# Side-chain edits in a nanobody designed against a hemerythrin-like protein

The target was a hemerythrin-like domain-containing protein from Pseudomonadota.

Target sequence: MTPIRDYMSGDHRRCDDLFAAVEQSLAQPDPALPAQLFADFCQATLAHFQAEEETLFPAFEQATGIRMGPTQMMRLEHVQMRSLMDEARQALAAGDQDDYLGAAETLLILMQQHNLKEENVLYPMCDEHLAGHAGELLPLLQKTTGSAQS

Starting nanobody, numbered sequentially: QLQLVETGGGLVKPGGSLRLSCVVSGFNVSAAPFAWVRQAPGKELEWVSTILDLFGFSYYEDSVRGRFTISTDNAKNTLYLQMSSLKPEDTAVYYCARDRRIGSRDPEGFDPWGQGTQVTVSS

The predicted pose of the binder on its target:
């Protein structure tokens, strides 16, 4: 039973789908559409980071005593991803498709590697160490990400 | 499925060195945390070290920190424990296991287990 992994990985799929929608919109004639869809992707992704940084990672750190480990690495990668998201957003606002594509390509690679570490290692560790707390943690994660109540 | 086979145990003098190997089959050694644990005669199971290969992190029980090094070779799908400055209290059967809870002494925190390899540190 891996309820934390199942939910948080599903939220990764939601963020992936929003990113794919941006990529598809680049072929469309409306130049405002990619910027709007990228804002939707950013909102979903930042909500995901907030759920981790404010709820999941502190719970894991409290339960294990490990503060200088995997959760710290994930927080540092969130900083990198936020920076790339800001760069990509600014490029879309400026109509600079080449700068957008460069930032988005780097972001996609970082996202894929980041999600692999979480889904295969960190989230399963959360399920093991937080098994008795899933009933209180899952509702908080779902509320923060905004995906569970629709 | 997942199989773990430990080798490299033996008799060694105090202050000596030994490298244990754990060949992992049916699962990628980089895709989950893997651990060395040990059990001395008449003692409880003791966690020794865990590696989170995807993260590049390694963790050690306090009494072995600085003396033991856990590592992997992904091409051989093999987990290692390099032991140096060995002491008689390191005498134990050493097991490799998939680590479901870092630092757990609970046997249910490790699944599956290898068969074990004996390390004896003696004059």
């Amino acid at each position: 039973m891996t309820p934390i992994r199942d939910y948080m990985s599903g939220d990764h799929r939601r963020c992936d789908d929003l990113f794919a929608a941006v990529e598809q919109s680049l072929a469309q004639p409306d130049p405002a559409l990619p910027a709007q869809l990228f804002a939707d992707f950013c909102q979903a992704t930042l909500a995901h980071f907030q759920a981790e940084e404010e709820t999941l990672f502190p719970a894991f750190e409290q339960a294990t005593g490990i503060r200088m480990g995997p959760t710290q690495m994930m927080r540092l990668e969130h900083v990198q991803m936020r920076s790339l998201m800001d760069e990509a957003r600014q490029a879309l606002a400026a109509g600079d498709q080449d700068d957008y594509l460069g930032a988005a390509e780097t972001l996609l690679i970082l996202m894929q590697q980041h999600n692999l570490k979480e889904e295969n290692v960190l989230y399963p560790m959360c399920d093991e160490h937080l098994a008795g707390h899933a009933g209180e943690l899952l509702p908080l994660l779902q509320k923060t990400t905004g995906s569970a109540q629709s | 499925q997942l199989q773990l086979v430990e080798t490299g145990g033996g008799l060694v003098k105090p202050g000596g060195s030994l490298r244990l190997s754990c060949v992992v089959s049916g699962f990628n050694v980089s895709a989950a945390p893997f651990a060395w644990v040990r059990q001395a005669p008449g003692k409880e199971l003791e966690w020794v070290s865990t590696i989170l290969d995807l993260f590049g992190f390694s963790y050690y029980e306090d009494s072995v920190r600085g003396r033991f090094t856990i590592s992997t070779d992904n091409a051989k799908n093999t987990l290692y424990l390099q032991m140096s400055s060995l002491k008689p209290e390191d005498t134990a059967v050493y097991y490799c296991a998939r680590d479901r809870r870092i630092g757990s002494r609970d046997p249910e925190g490790f699944d599956p287990w290898g068969q074990g390899t004996q390390v004896t540190v003696s004059s």

All structures and outcomes were predicted rather than measured, and real binding may differ.

## Phenylalanine 55 to isoleucine, arginine 100 to lysine

This pair was computed to be unfavorable relative to the starting design. Phe55 in CDR2 had lain against the target's helical residues Pro70, Met73, Met74, Lys117 and Val121, while Arg100 in CDR3 formed a salt bridge with target Glu128. The variant could not be placed reliably. Isoleucine may have underfilled the largely nonpolar patch, but neither edit was isolated.

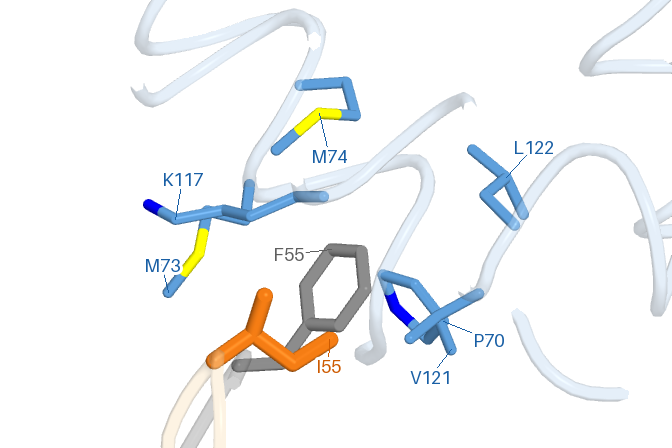
Phenylalanine 55 to isoleucine, overlaid on the earlier pose, with the old side chain gray, the new orange and target residues including Met73 and Val121 blue. Here and below, any dashes link polar atoms that lie close in one sampled model; the text follows the consensus of the predictions, so the two can differ.

## Arginine 101 to lysine

This CDR3 edit was computed to be roughly neutral and was not kept. Lysine preserved the contact with target His129 but lost arginine's hydrogen bond to the target's Glu128 backbone, suggesting that this bond mattered little. Binder Pro33 also lost contact with target Val121.

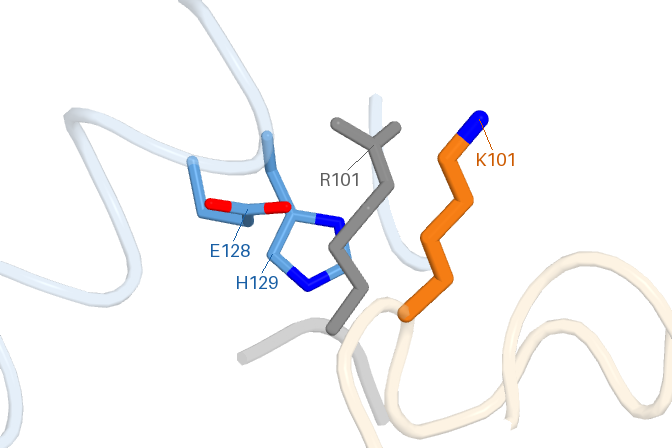
Arginine 101 to lysine, beside target Glu128 and His129.

## Isoleucine 102 to serine

Serine at this CDR3 position was computed to be unfavorable. Isoleucine had contacted target Ile66 and Met125, nonpolar side chains that a small hydroxyl-bearing residue would probably cover poorly. The variant's position on the target was uncertain.

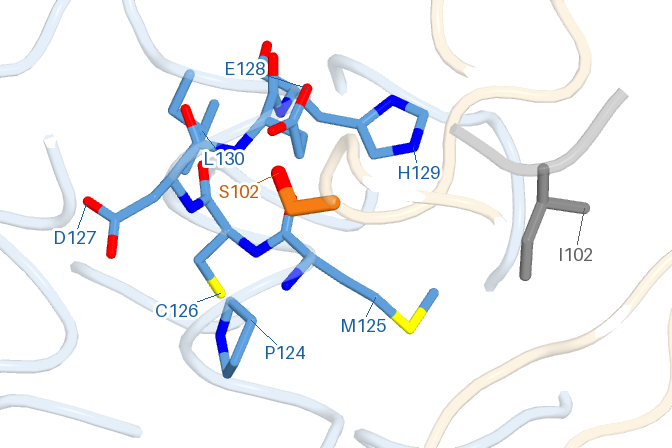
Isoleucine 102 to serine, overlaid on the earlier pose near target Met125 and His129.

## Leucine 52 to tyrosine

The CDR2 tyrosine was computed to be unfavorable, leaving the starting design as the current lead. Leucine had rested against target Val121, and no dependable arrangement emerged after the edit. The larger ring and its hydroxyl may have been hard to accommodate against that helix.

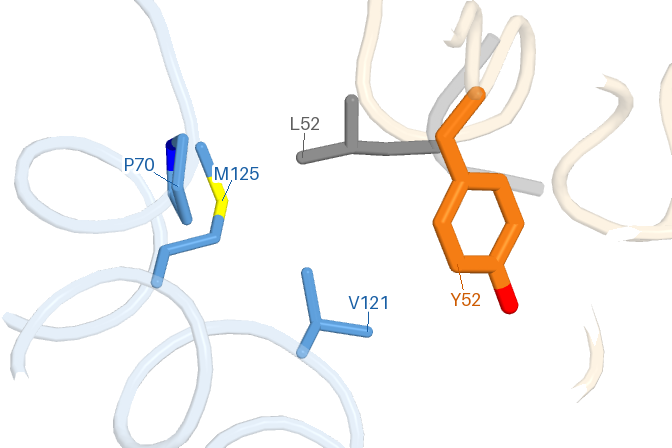
Leucine 52 to tyrosine, with target Pro70, Val121 and Met125.

## Glycine 56 to aspartate, glycine 103 to leucine

Together these edits were computed to be favorable, and the variant became the current lead. Neither glycine had made a consistent target contact, nor did Asp56 in CDR2. Leu103 in CDR3 reached Ile66 in a target loop, while binder Leu54 loosened from target Val121. The added hydrophobic contact was a plausible cause, although replacing either glycine could also have stiffened its loop.

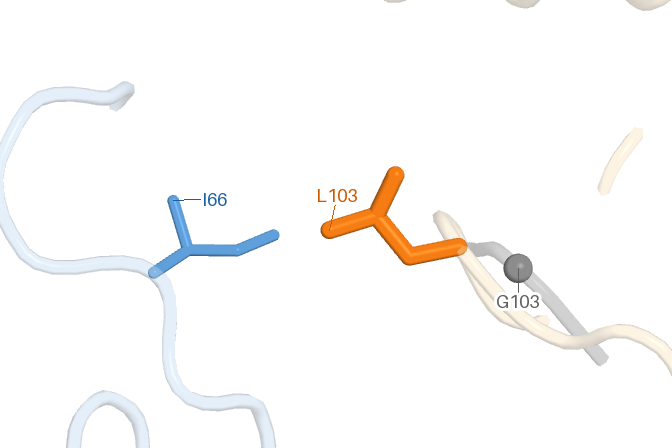
Glycine 103 to leucine, beside target Ile66.

## Phenylalanine 57 to proline, isoleucine 102 to arginine

The combination was computed to be strongly unfavorable. Phe57 in CDR2 had covered target Gly69, Pro70 and Met73, and binder Ile102 had met target Ile66 and Met125. The new contacts could not be assigned. Proline may have distorted CDR2, and arginine would have brought charge to a nonpolar surface.

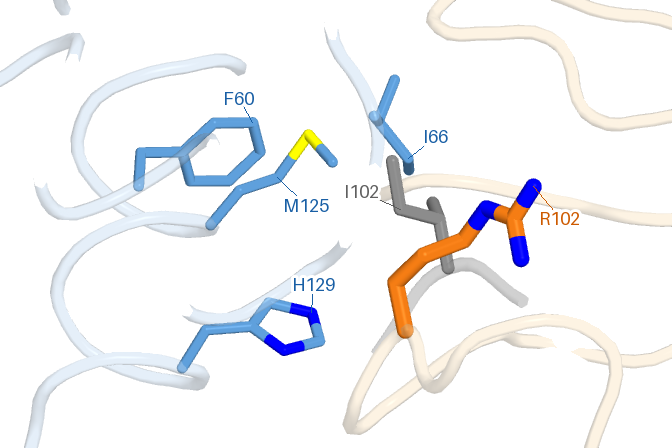
Isoleucine 102 to arginine, with target Phe60, Ile66, Met125 and His129.

## Leucine 54 to isoleucine, aspartate 56 to proline

These CDR2 edits were computed to be highly unfavorable, and the binding mode became uncertain. Leu54 had only grazed target Lys117 and Val121, and Asp56 had no regular target partner, so contacts did not explain the result. Proline's restricted backbone might have reshaped the loop.

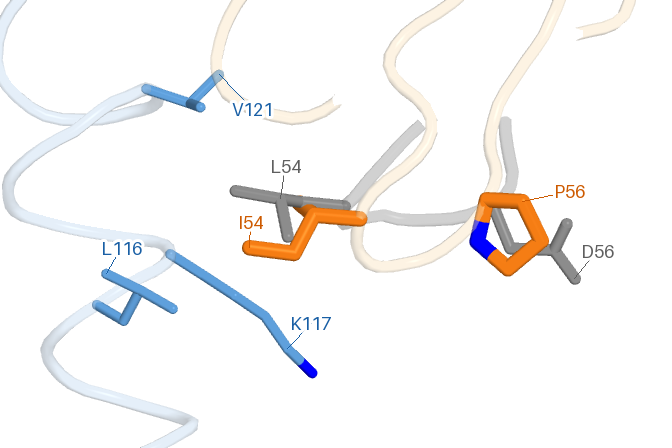
Leucine 54 to isoleucine and aspartate 56 to proline, overlaid on the earlier pose near target Lys117 and Val121.

## Leucine 54 to tyrosine, phenylalanine 55 to methionine, phenylalanine 57 to serine

This CDR2 variant was computed to be strongly unfavorable and gave no trustworthy complex. It removed both rings that had covered target Pro70 and Met73, while adding bulk where leucine had skimmed target Lys117 and Val121. Lost hydrophobic coverage was a likely cause, though the individual effects were inseparable.

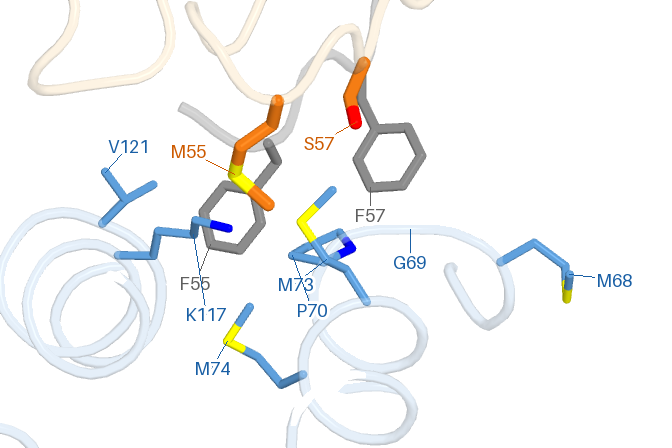
Phenylalanine 55 to methionine and phenylalanine 57 to serine, overlaid on the earlier pose near target Pro70, Met73 and Val121.

## Phenylalanine 55 to methionine, arginine 100 to lysine, isoleucine 102 to threonine

Against the current lead, these edits were computed to be very unfavorable, with the nanobody's placement unresolved. Arg100 had by then only brushed target Glu128 and His129. The damage more plausibly came from losing the rigid ring beside target Met73 and Val121, or from making position 102 smaller and more polar beside target Ile66 and Met125.

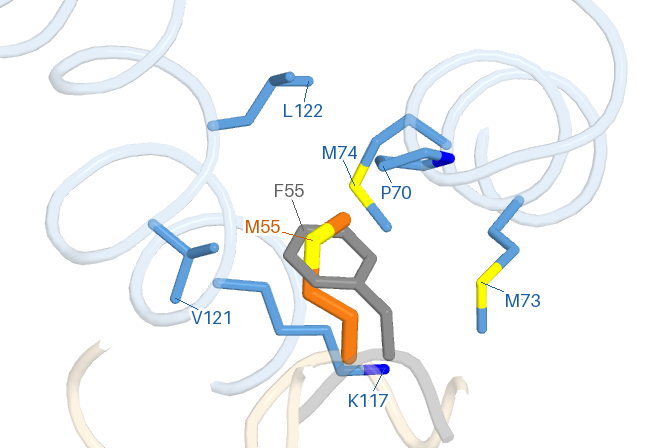
Phenylalanine 55 to methionine, with target Pro70, Met73, Met74 and Val121.

## Leucine 54 to isoleucine, arginine 101 to histidine, isoleucine 102 to phenylalanine

This set was computed to be favorable and was carried forward. Ile54 sat more firmly against target Lys117 and Val121. His101 gave up arginine's hydrogen bond to the target's Glu128 backbone, instead lying against that residue and forming a backbone hydrogen bond with target His129. Phe102 kept target Met125 and exchanged Ile66 for Phe60, Pro70 and His129.

Elsewhere, binder Leu52 gained target Val121, binder Phe55 gained target Leu122, and binder Phe57 shifted from target Pro70 to Ile66. The broad ring at 102 may have bridged the target's helices better, but its contribution was not isolated. The tolerance of Ile54 here pointed to Pro56 as the liability in their earlier pairing.

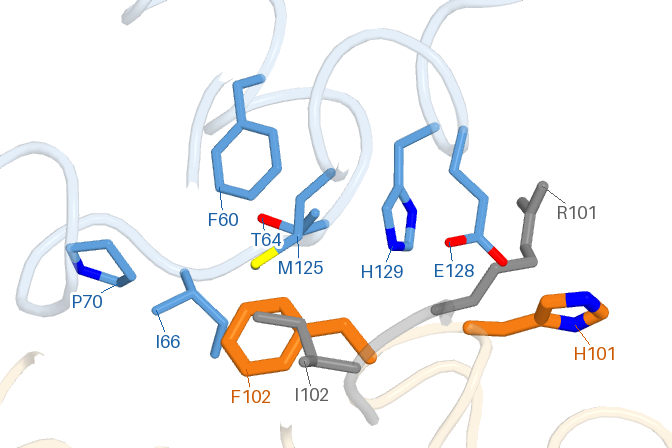
Isoleucine 102 to phenylalanine and arginine 101 to histidine, with target Phe60, Pro70, Met125, Glu128 and His129.

## Leucine 52 to isoleucine, phenylalanine 55 to valine

Introducing these beta-branched residues was computed to be strongly unfavorable. Leu52 had contacted target Val121 and Met125, and Phe55 had occupied the target patch between Met73 and Leu122. No reliable new contacts were obtained. Valine was probably too short for that space, and branching nearer the backbone at 52 may also have disturbed the fit.

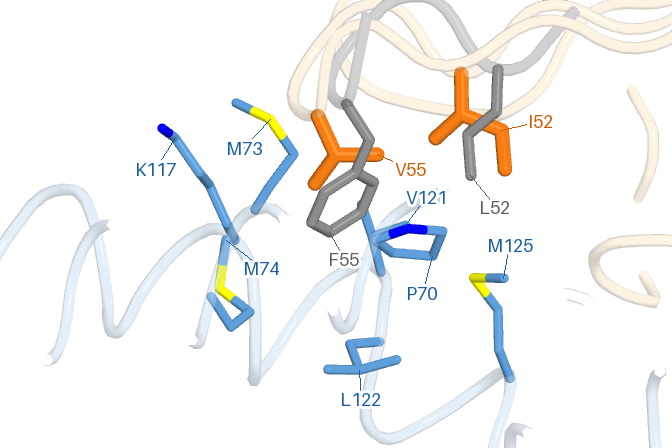
Phenylalanine 55 to valine and leucine 52 to isoleucine, with target Pro70, Met73, Val121 and Met125.

## Phenylalanine 55 to tryptophan, phenylalanine 102 to glutamine

Replacing both phenylalanines was computed to be highly unfavorable and left the complex poorly defined. Tryptophan may have been too large for the space among target Pro70, Met74 and Val121. Glutamine would have put a polar amide where a ring had met target Phe60 and Met125. Either edit could have been responsible.

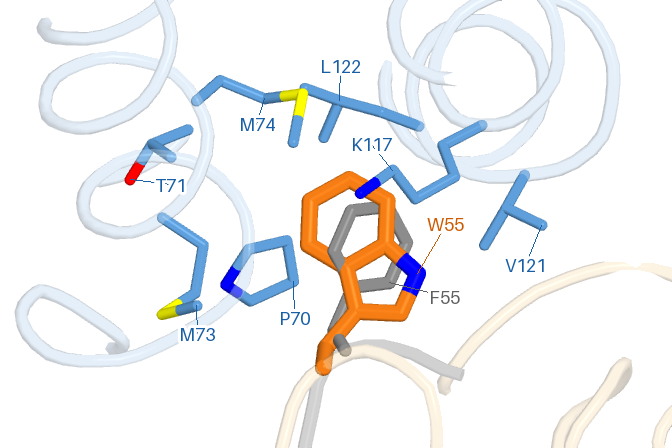
Phenylalanine 55 to tryptophan, with target Pro70, Met73, Met74 and Val121.

## Alanine 31 to methionine

On its own, this CDR1 edit was computed to be favorable, and it entered the current lead. Alanine had scarcely reached target Val121, whereas methionine lay against both Asn120 and Val121. Its longer, flexible side chain apparently extended the interface along that helix.

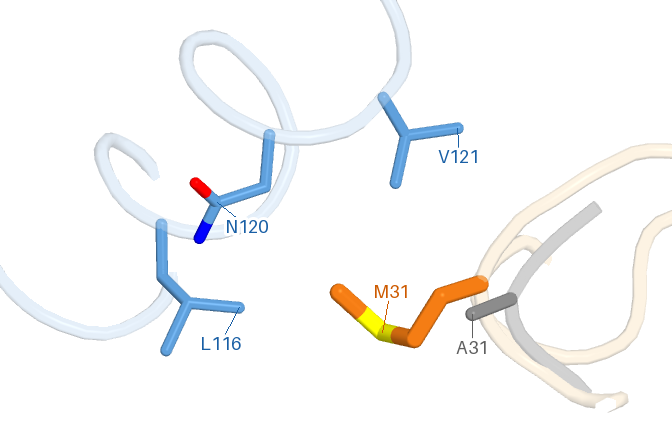
Alanine 31 to methionine, with target Leu116, Asn120 and Val121.

## Isoleucine 54 to threonine, histidine 101 to arginine

The pair was computed to be favorable, and both edits were retained. Thr54 preserved the contacts with target Lys117 and Val121. His101 had hydrogen-bonded to target Glu128 and His129, while arginine made only a marginal contact with His129.

Binder Leu52 moved from target Val121 to Pro70, binder Phe57 traded target Ile66 for Pro70 and Met73, and binder Phe102 lost target Phe60. CDR2 may have settled better around target Pro70, but these mixed changes offered no clear explanation.

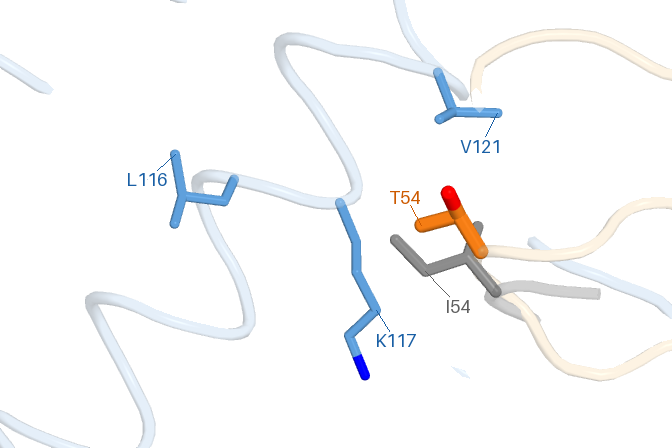
Isoleucine 54 to threonine, with target Leu116, Lys117 and Val121.

## Phenylalanine 57 to isoleucine, arginine 101 to leucine

Computed to be favorable, this variant became the current lead. Ile57 kept the ring's contacts with target Gly69, Pro70 and Met73, suggesting that aromaticity was unnecessary there. Leu101, like arginine, only brushed target His129. The benefit may have been indirect, since binder Leu52 regained target Val121 and binder Arg100 re-engaged target Glu128.

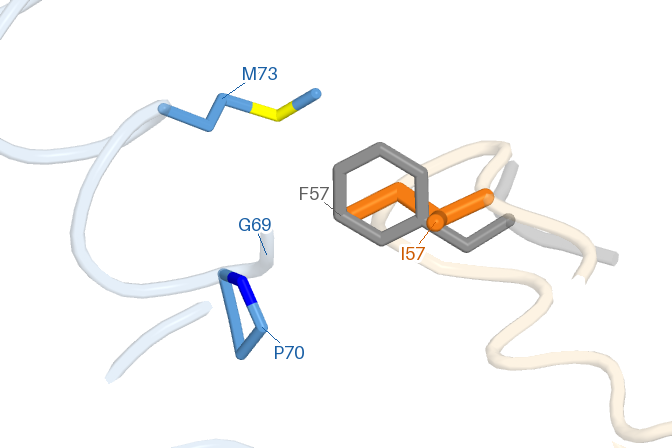
Phenylalanine 57 to isoleucine, with target Gly69, Pro70 and Met73.

## The combined edits

That last variant was the best overall and was computed to be far more favorable than the start, with a confidently predicted interface. It differed from the start by Met31, Thr54, Asp56, Ile57, Leu101, Phe102 and Leu103.

Final sequence: QLQLVETGGGLVKPGGSLRLSCVVSGFNVSMAPFAWVRQAPGKELEWVSTILDTFDISYYEDSVRGRFTISTDNAKNTLYLQMSSLKPEDTAVYYCARDRLFLSRDPEGFDPWGQGTQVTVSS

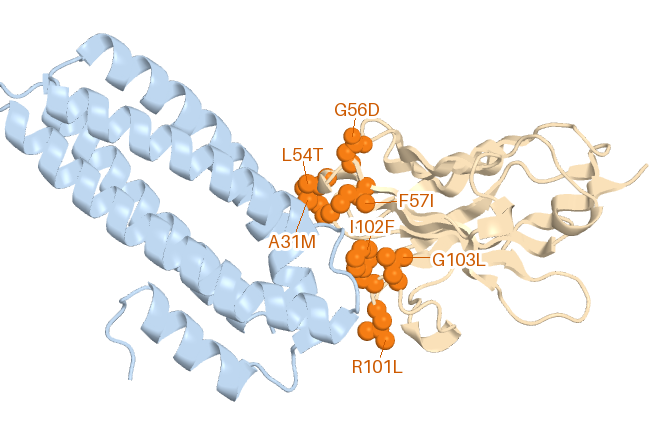
The final complex, with the target pale blue, the nanobody pale orange and side chains that differ from the start as orange spheres.

The predictions favored a mostly hydrophobic binding face centered on Phe55, set among target Pro70, Met73, Met74, Lys117, Val121 and Leu122. Around it they favored leucine at 52 against target Val121 and Met125, a nonpolar residue such as isoleucine at 57 over target Gly69 and Pro70, and a large hydrophobe such as phenylalanine at 102 beside target Ile66 and Met125. At the edges, Met31 reached target Asn120, Leu103 covered target Ile66, and Arg100 formed a salt bridge with target Glu128. Binder positions 54 and 101 accepted several kinds of side chain.

The predictions disfavored tyrosine at 52 and serine at 102 individually. Other polar residues at 102, proline at 56 or 57, serine at 57 and every tested replacement of Phe55 also appeared best avoided, although that evidence came only from combined edits.